Target, a flavin reductase family protein from Hyphomicrobiales: MTMTVMPQGFPSMDDAQFRAAMRQLAAGVAVVTTVDGGRRYGITVTSAASVSEDPPLISIGVNKQSWICDALMRSRTFCISILGASQRDIAVGFSRLPRESRFDAGEWTTLATGAPALVGAPAIFDCELFTSVEVKTHHLVIGRILTTRTADSAPLIYRDRKYLTVNEMAD

Starting design, a minibinder of 70 residues: MKSIEEALEKARDIVDNQIQDPDAGYKLYQVFLFVKKNGTKEDKKELADLIDKFAFQNGEPLAFEQELED

Here is the predicted structure of the unmutated complex.
């Protein structure tokens, strides 16, 4: 158990309790990609969030030690592909396959930045780096959205260590 | 890997020391396959906790630790 000192003297949060609570936060699944030095980089995240419409901004959280982090900061571009329920195997592949095989599944194109964009994804946000804020172990990365694509497909959701999709609630 | 002890030690090392390795998830998945086949209930619980910790630290949904709990 790791204790964290809070500025106002509040007690530290237990790591296991923190993770148990965070697992209940249902989230969309996205792949974040970039290209640097002719090489493609990608990770899955559940941290994508809208920031503003004007200017058009979207955020992601990226671990500073993640292999994509330095590449993203050097290239100053990245693409966020929001995965559909039918694209679960893409998310699984990014966690289970060696790095050189991850882009073999799915169809990938490029938009404005050259970063890989997943064909058929419900939403794609192709971004230039707007700013980033270092927060302990992570960067909160803010992208200016240059172009988007959408497709009509059910979203892939992650909650409680499970990949899920959604149904419209009955009236 | 020749034993459950070696597999679990590899998983601990990945989680504690190898977040920057772009193949860490792949390597952890190879440990998962071995422990699923050969491990006790306690071994599988330890690995599931390690995978959960790794997934959160890296911000990546791994989701294969649930397969150990069946």
């Amino acid at each position: 158990m790791t204790m964290t000192v809070m500025p106002q003297g509040f007690p530290s949060m237990d790591d296991a309790q923190f993770r148990a609570a965070m697992r209940q936060l249902a989230a969309g699944v996205a792949v974040v990609t970039t290209v640097d030095g002719g090489r493609r980089y990608g990770i899955t995240v559940t941290s994508a969030a809208s920031v503003s419409e004007d200017p058009p901004l979207i955020s992601i959280g990226v671990n500073k030690q993640s292999w994509i982090c330095d590449a993203l900061m050097r290239s100053r571009t990245f693409c966020i592909s929001i995965l559909g329920a039918s694209q679960r195997d893409i998310a699984v592949g990014f966690s289970r396959l060696p790095r050189e095989s991850r882009f073999d599944a799915g169809e990938w194109t490029t938009l404005a930045t050259g970063a890989p964009a997943l064909v058929g994804a419900p939403a794609i946000f192709d971004c230039e780096l707007f700013t980033s804020v270092e927060v302990k172990t992570h960067h909160l990365v803010i992208g200016r959205i240059l172009t988007t694509r959408t497709a009509d497909s059910a979203p892939l959701i992650y909650r409680d260590r499970k990949y899920l999709t959604v149904n419209e609630m009955a009236d | 890997m020749k034993s459950i002890e070696e597999a679990l030690e590899k998983a601990r090392d990945i989680v504690d020391n190898q977040i920057q390795d772009p193949d860490a998830g792949y390597k952890l998945y190879q440990v998962f396959l071995f422990v699923k086949k050969n491990g006790t209930k306690e071994d599988k619980k330890e690995l599931a906790d390690l995978i959960d910790k790794f997934a959160f630290q890296n911000g990546e949904p791994l989701a294969f630790e649930q397969e150990l709990e069946d």

The site is rich in arginine. The binder's loop around positions 19 to 23 meets the target's Q65, W67, R99 and R102, and its second helix lies against target residues S95 to P98. Its third helix faces the target's R19 and R23. The following loop crosses a patch formed by the target's T44, T46, Y158 and Y163, and the fourth helix reaches R96, R161 and K162. All structures and binding effects here are a model's predictions, presumably reasonable but not measured. Substituted positions are always the binder's, and the residues they touch are the target's.

The first variant makes the substitutions Y to L at position 29, K to Q at 53, E to W at 60 and A to L at 63. Y29 hydrogen-bonds to R96, K53 grazes R19, E60 rests on I43 and A63 on Y163. The variant is predicted to bind more weakly and is dropped. It has no reliable pose, so the contacts cannot explain the loss.

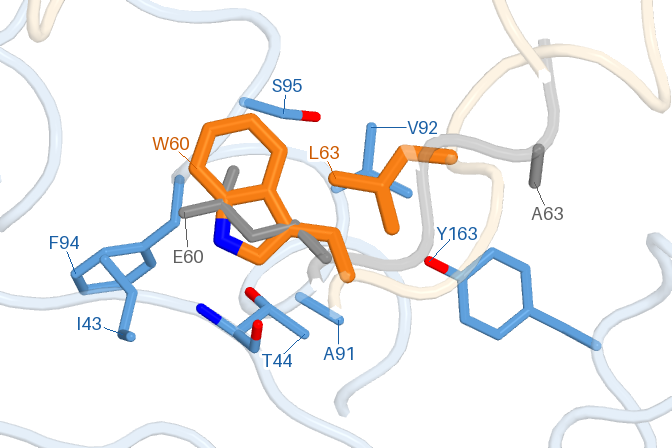
A to L at position 63 and E to W at 60 near the target's I43, S95 and Y163, with old side chains gray, new ones orange and target residues blue. Only one of the repeated predictions is pictured each time, with dashes for its possible hydrogen bonds; some don't hold up in repeat predictions, and the text doesn't count them.

Again from the starting design come P to E at position 22, E to F at 60, L to G at 62 and E to D at 65. P22 lies against W67 and R99, E60 against I43, L62 against S95 and E65 against R161. The result is a predicted gain and becomes the best design so far. E22 keeps the proline's contacts and adds salt bridges to R39 and R99. F60 only brushes T44 and S95, while the backbone of G62 hydrogen-bonds to Y158. D65 pairs with R161, as the binder's D49 and D52 now do. Better charge matching probably helps, though no substitution can be credited alone.

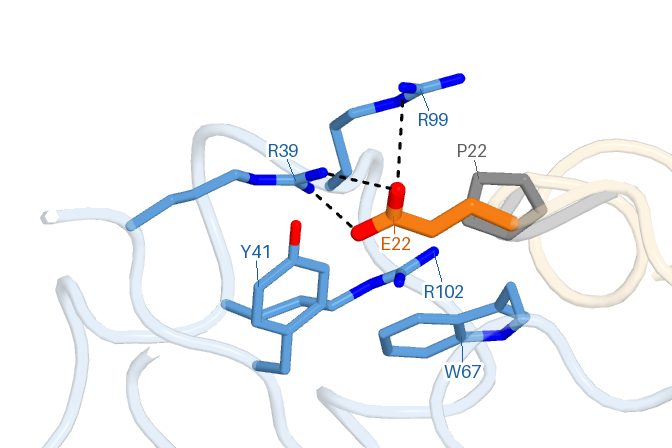
P to E at position 22, with the target's R39, W67, R99 and R102.

The next variant combines Q to E at position 20, E to L at 22 and Y to R at 26. Q20 skims Q65 and W67, and E22 bridges R39 and R99. Y26 covers R96, L97 and P98 and shares a backbone hydrogen bond with S95. Predicted binding is far weaker, and no dependable pose emerges. Removing an acid and adding a positive charge among target arginines is a plausible cause.

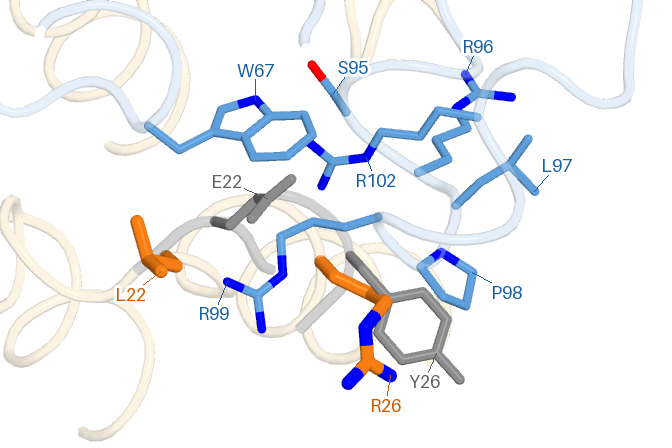
E to L at position 22 and Y to R at 26, with the target's W67, R96, P98 and R99.

Another tries E to S at position 22, D to E at 23, F to M at 60 and Q to S at 66. Beside E22 and its salt bridges, D23 pairs with R99 and R102 and hydrogen-bonds to the backbone of R99. F60 makes only light contact, and Q66 lies on R161 and K162. This is a poorer predicted binder. S22 offers R99 a hydrogen bond in place of two salt bridges, and E23 retains only the bridge to R99. M60 rests on S95, and S66 hardly reaches R161. The thinner charge network may account for the loss.

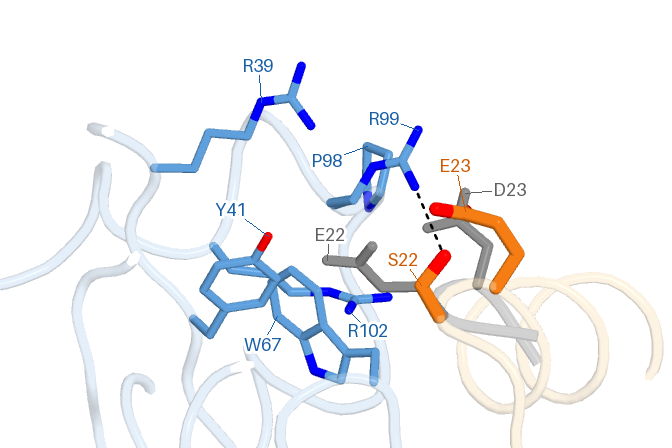
E to S at position 22 and D to E at 23, with the target's R39, R99 and R102.

Q to N at position 18, D to E at 49 and P to W at 61 follow. Q18 has no steady partner, D49 pairs with R161, and P61 sits on T44, T46, Y158 and Y163. Predicted binding is about the same, so the variant is not kept. N18 remains free and E49 loses the salt bridge, while W61 lies against M22, T46 and Y158. Small gains and losses may cancel.

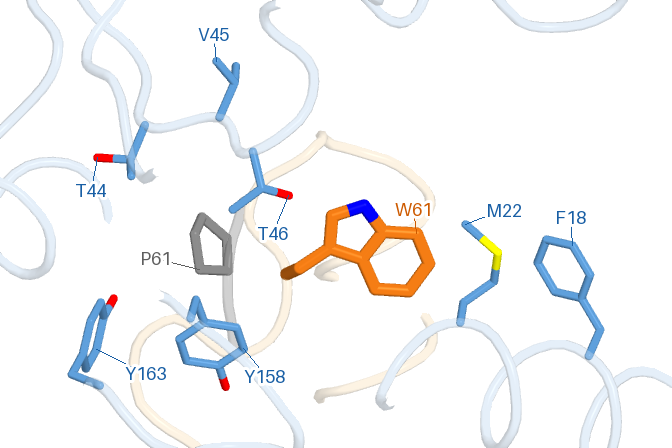
P to W at position 61, with the target's M22, T46, Y158 and Y163.

A single substitution, A to F at position 63, replaces a methyl group that touches Y163. The prediction hardly moves. F63 settles on S95 and R96, with a backbone hydrogen bond to R96, but the binder's F64 leaves R96 and its G62 loses the bond to Y158. The loop seems to trade one set of contacts for another.

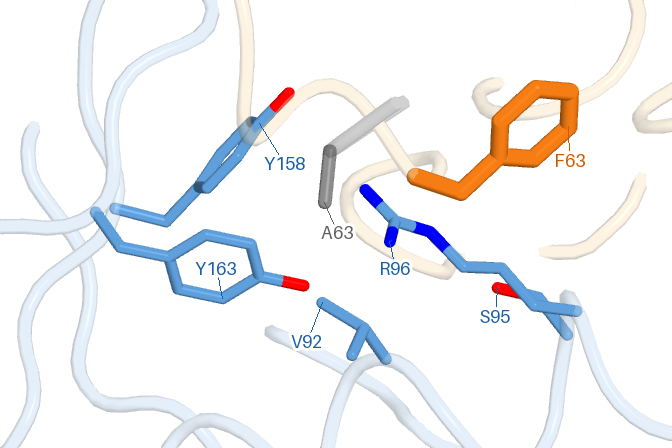
A to F at position 63, with the target's S95, R96 and Y163.

A to M at position 63 puts a flexible side chain in place of the same alanine on Y163. Again there is no predicted change, and alanine stays. M63 touches S95 and bonds through its backbone to R96, and the binder's F64 again leaves that arginine. In this version of the loop, extra bulk at 63 apparently just displaces a neighbor.

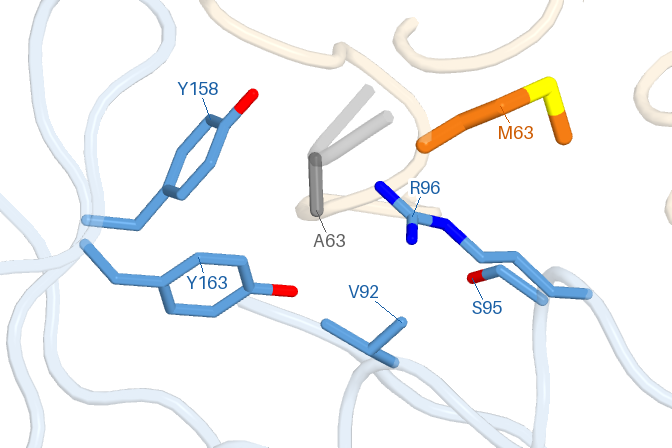
A to M at position 63, with the target's S95, R96 and Y158.

Next come D to W at position 23, Y to V at 26 and P to V at 61. D23 holds R99 and R102, Y26 spans R96 to P98, and P61 covers the threonine and tyrosine patch. The variant is predicted to bind more weakly. W23 touches only P98, V26 keeps L97 and P98 but shifts its backbone bond to R96, and V61 meets only Y158. Lost salt bridges and reduced packing could both contribute.

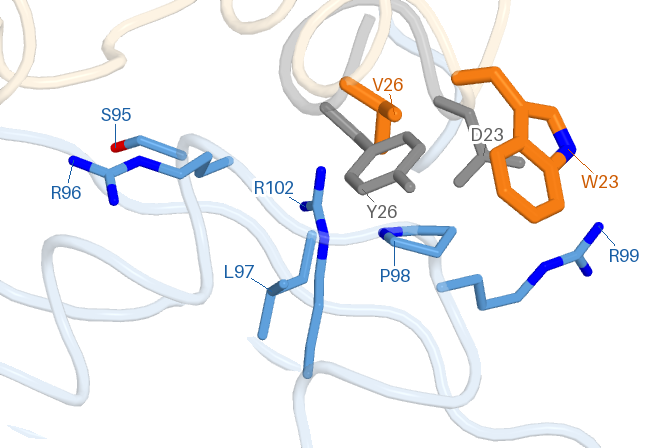
Y to V at position 26 and D to W at 23, with the target's R96, P98, R99 and R102.

D to P at position 23, made alone, replaces the aspartate that engages R99 and R102. The predicted loss is large, and the binder can no longer be placed with confidence. Proline lacks both the charge and a backbone NH, and it restricts the loop's shape. Any of these could matter.

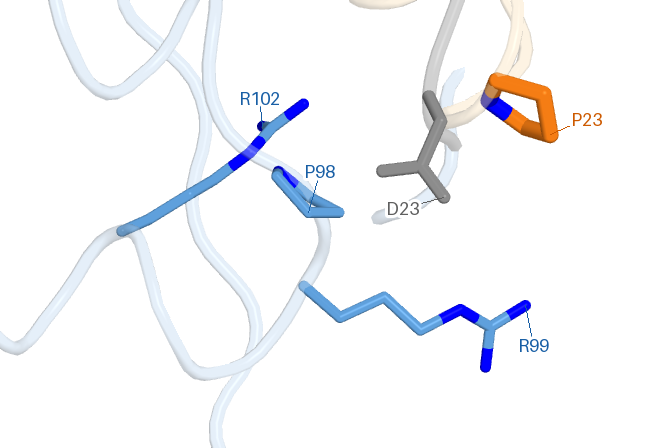
D to P at position 23, with the target's P98, R99 and R102.

Another variant joins D to E at position 23, G to I at 59 and Q to I at 66. D23 has its two arginine partners, G59 grazes T44 to T46, and Q66 lies on R161 and K162. The outcome is a predicted loss. I59 gains a backbone bond to T46 and contacts with the target's S47, G61 and H138, but E23 scarcely reaches R99 and I66 has no steady partner. Both variants with E23 lose the bridge to R102, suggesting that the shorter acid fits better, though neither isolates it.

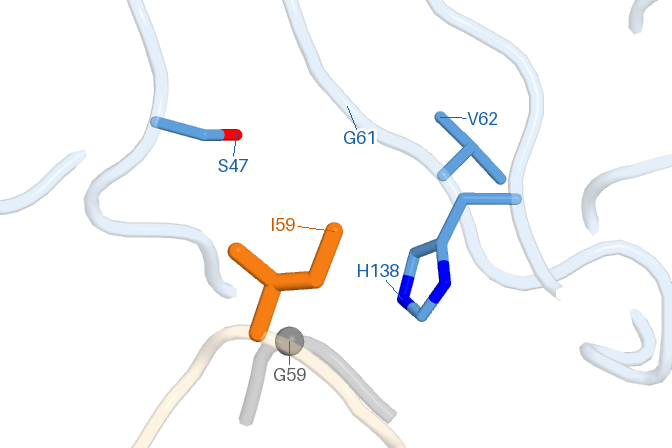
G to I at position 59, with the target's S47, G61 and H138.

K to E at position 2, P to W at 61 and F to S at 64 are then made together. K2 has no lasting target contact, P61 occupies the threonine and tyrosine patch, and F64 lies on R96. This variant is predicted to bind more tightly and becomes the best design so far. E2 stays free, but the loop rearranges. W61 lies on S95 and R96, S64 touches Y163, and the binder's F60 moves onto V29 and T46. Since W61 brought no predicted gain while F64 was present, the small serine may be what lets tryptophan reach R96, whose flat guanidinium group suits an aromatic partner.

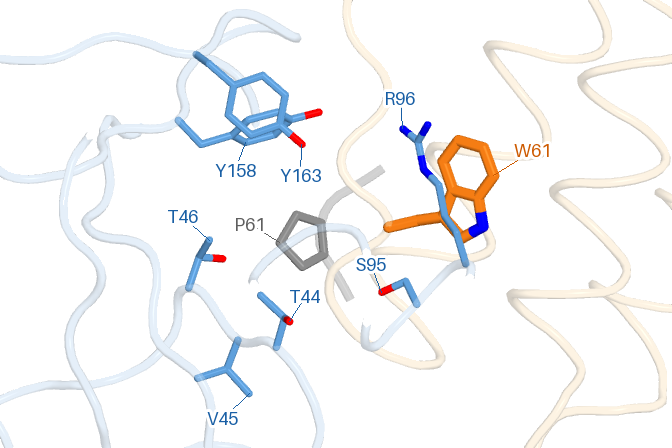
P to W at position 61, with the target's T46, S95, R96 and Y163.

On this new background, S to E at position 64 replaces the serine touching Y163. It gives a far poorer predicted binder. E64 does form a salt bridge with R96, but the binder's F60 loses its contact with V29 and its backbone bond to S95. The new ion pair seems to come at the expense of the loop's fit.

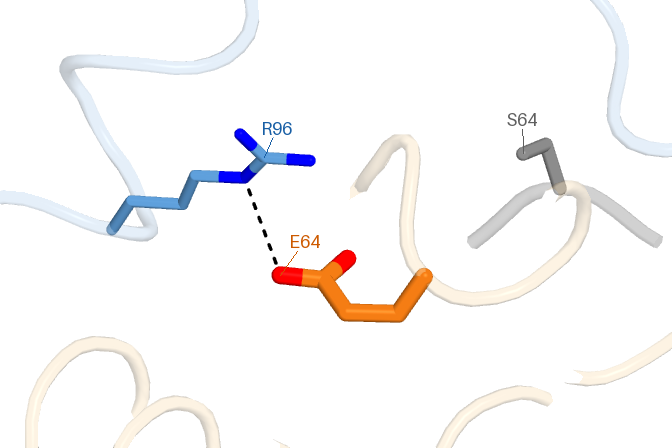
S to E at position 64, with the target's R96 and the old binder laid onto the new pose.

A to L at position 63 changes a residue whose backbone now hydrogen-bonds to Y158. The predicted gain makes this the best design so far. L63 keeps that bond and adds packing on R161, probably along the arginine's hydrocarbon stem. The same substitution was part of the first variant's predicted loss, but there it had three companions and a differently arranged loop.

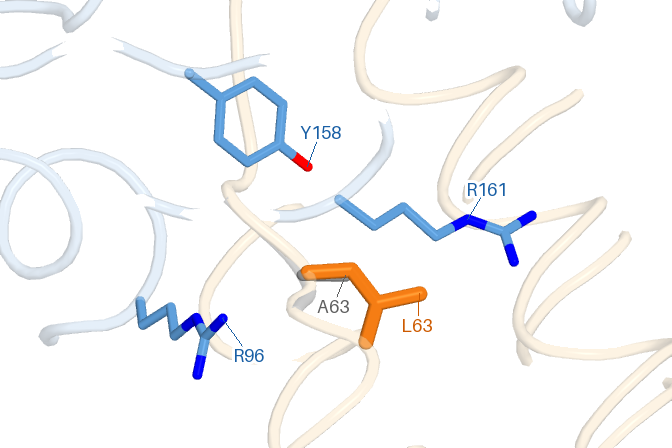
A to L at position 63, with the target's R96, Y158 and R161.

With leucine in place, a variant makes E to P at position 22, W to P at 61 and D to W at 65. E22 bridges R39 and R99, W61 covers S95 and R96, and D65 pairs with R161 and K162. Binding is predicted to be much weaker. P22 keeps its packing but forms no salt bridges, and W65 finds no steady partner. P61 returns to T46 and Y158, and the binder's F60 leaves V29, T46 and A91. Charge pairing and loop packing probably both suffer.

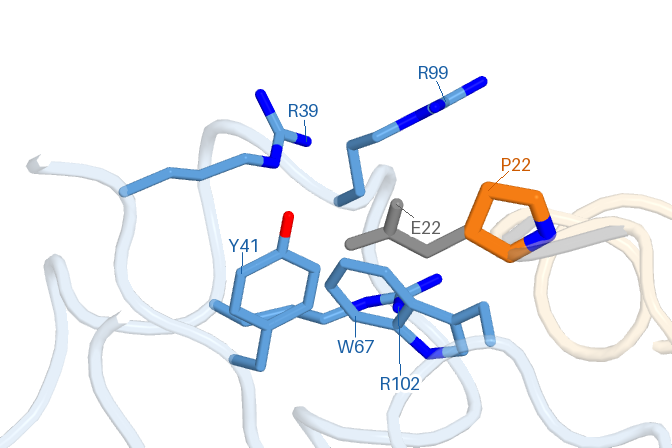
E to P at position 22, with the target's R39, W67, R99 and R102.

S to W at position 64 puts a large ring in place of the serine beside Y163. A large predicted loss follows. W64 lies on R96, and the binder's F60 loses A91 and its bond to S95. Like glutamate, tryptophan goes to the arginine that the binder's W61 already uses, and that competition may unsettle the loop.

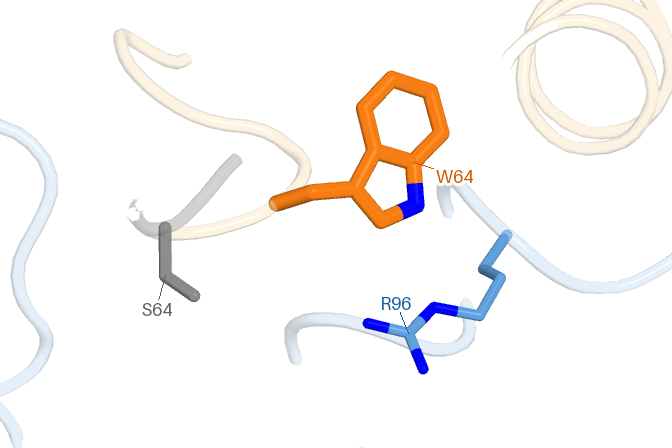
S to W at position 64, with the target's R96 and the old binder laid onto the new pose.

I to T at position 19, Y to Q at 29 and D to Q at 49 come next. I19 touches N63 and Q65, Y29 lies on R96, and D49 pairs with R161. Predicted binding is essentially unchanged, and the variant is set aside. T19 keeps both contacts and Q29 adds a hydrogen bond to R96, while Q49 gives up the salt bridge. These positions appear tolerant, although their effects could offset one another.

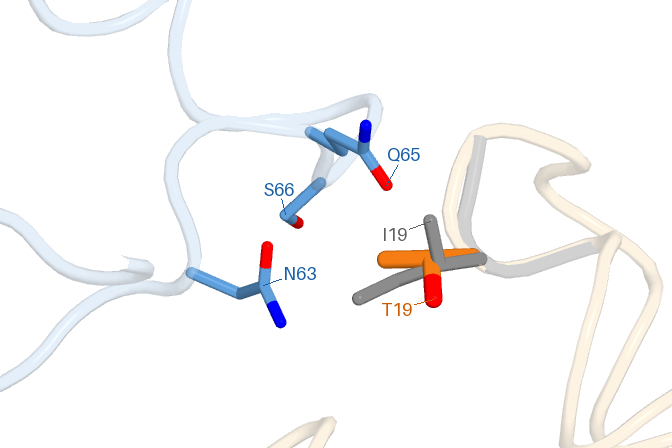
I to T at position 19, with the target's N63, Q65 and S66.

A further variant makes F to Q at position 60, W to P at 61 and S to F at 64. F60 now contacts V29, T44, T46, A91, Y158 and Y163, with W61 on S95 and R96 and S64 on Y163. The variant is predicted to bind far more weakly. Q60 touches I43 and hydrogen-bonds to S95, P61 takes over the patch, and F64 returns to R96. The loop resembles its starting arrangement, which probably fills this surface less well.

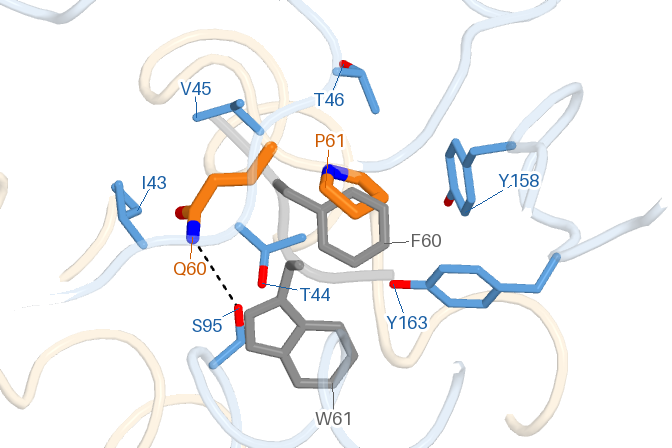
F to Q at position 60 and W to P at 61, with the target's I43, T46, S95 and Y163.

The best design overall is the one completed by A to L at position 63. It also carries E2, E22, F60, W61, G62, S64 and D65. Its modelled interface is confident, and it is a far better predicted binder than the start.

Final design: MESIEEALEKARDIVDNQIQDEDAGYKLYQVFLFVKKNGTKEDKKELADLIDKFAFQNGFWGLSDQELED

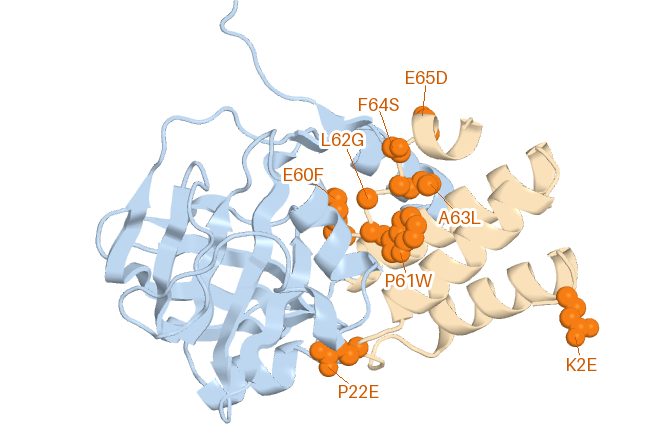
The whole final complex, with the target pale blue, the binder pale orange and side chains that differ from the start as orange spheres.

The predictions favor a binder that meets this target's positive charges with well-placed acids: E22 and D23 for the target's R39, R99 and R102, and D65 for its R161 and K162. Y26 supplies a ring over the target's R96 to P98, and neither variant replacing it fares well. In the loop from 60 to 64, they favor an aromatic F60 on the threonine and tyrosine patch, W61 against R96, and a hydrophobic L63 on R161. G62 contributes backbone hydrogen bonds, and position 64 does best with a small serine. Binder positions 19, 29 and 49 appear more forgiving. The changes to avoid are proline at 23, removal of the acids at 22, 23 and 65, and, once W61 is in place, a bulky or acidic side chain at 64 that competes for the target's R96.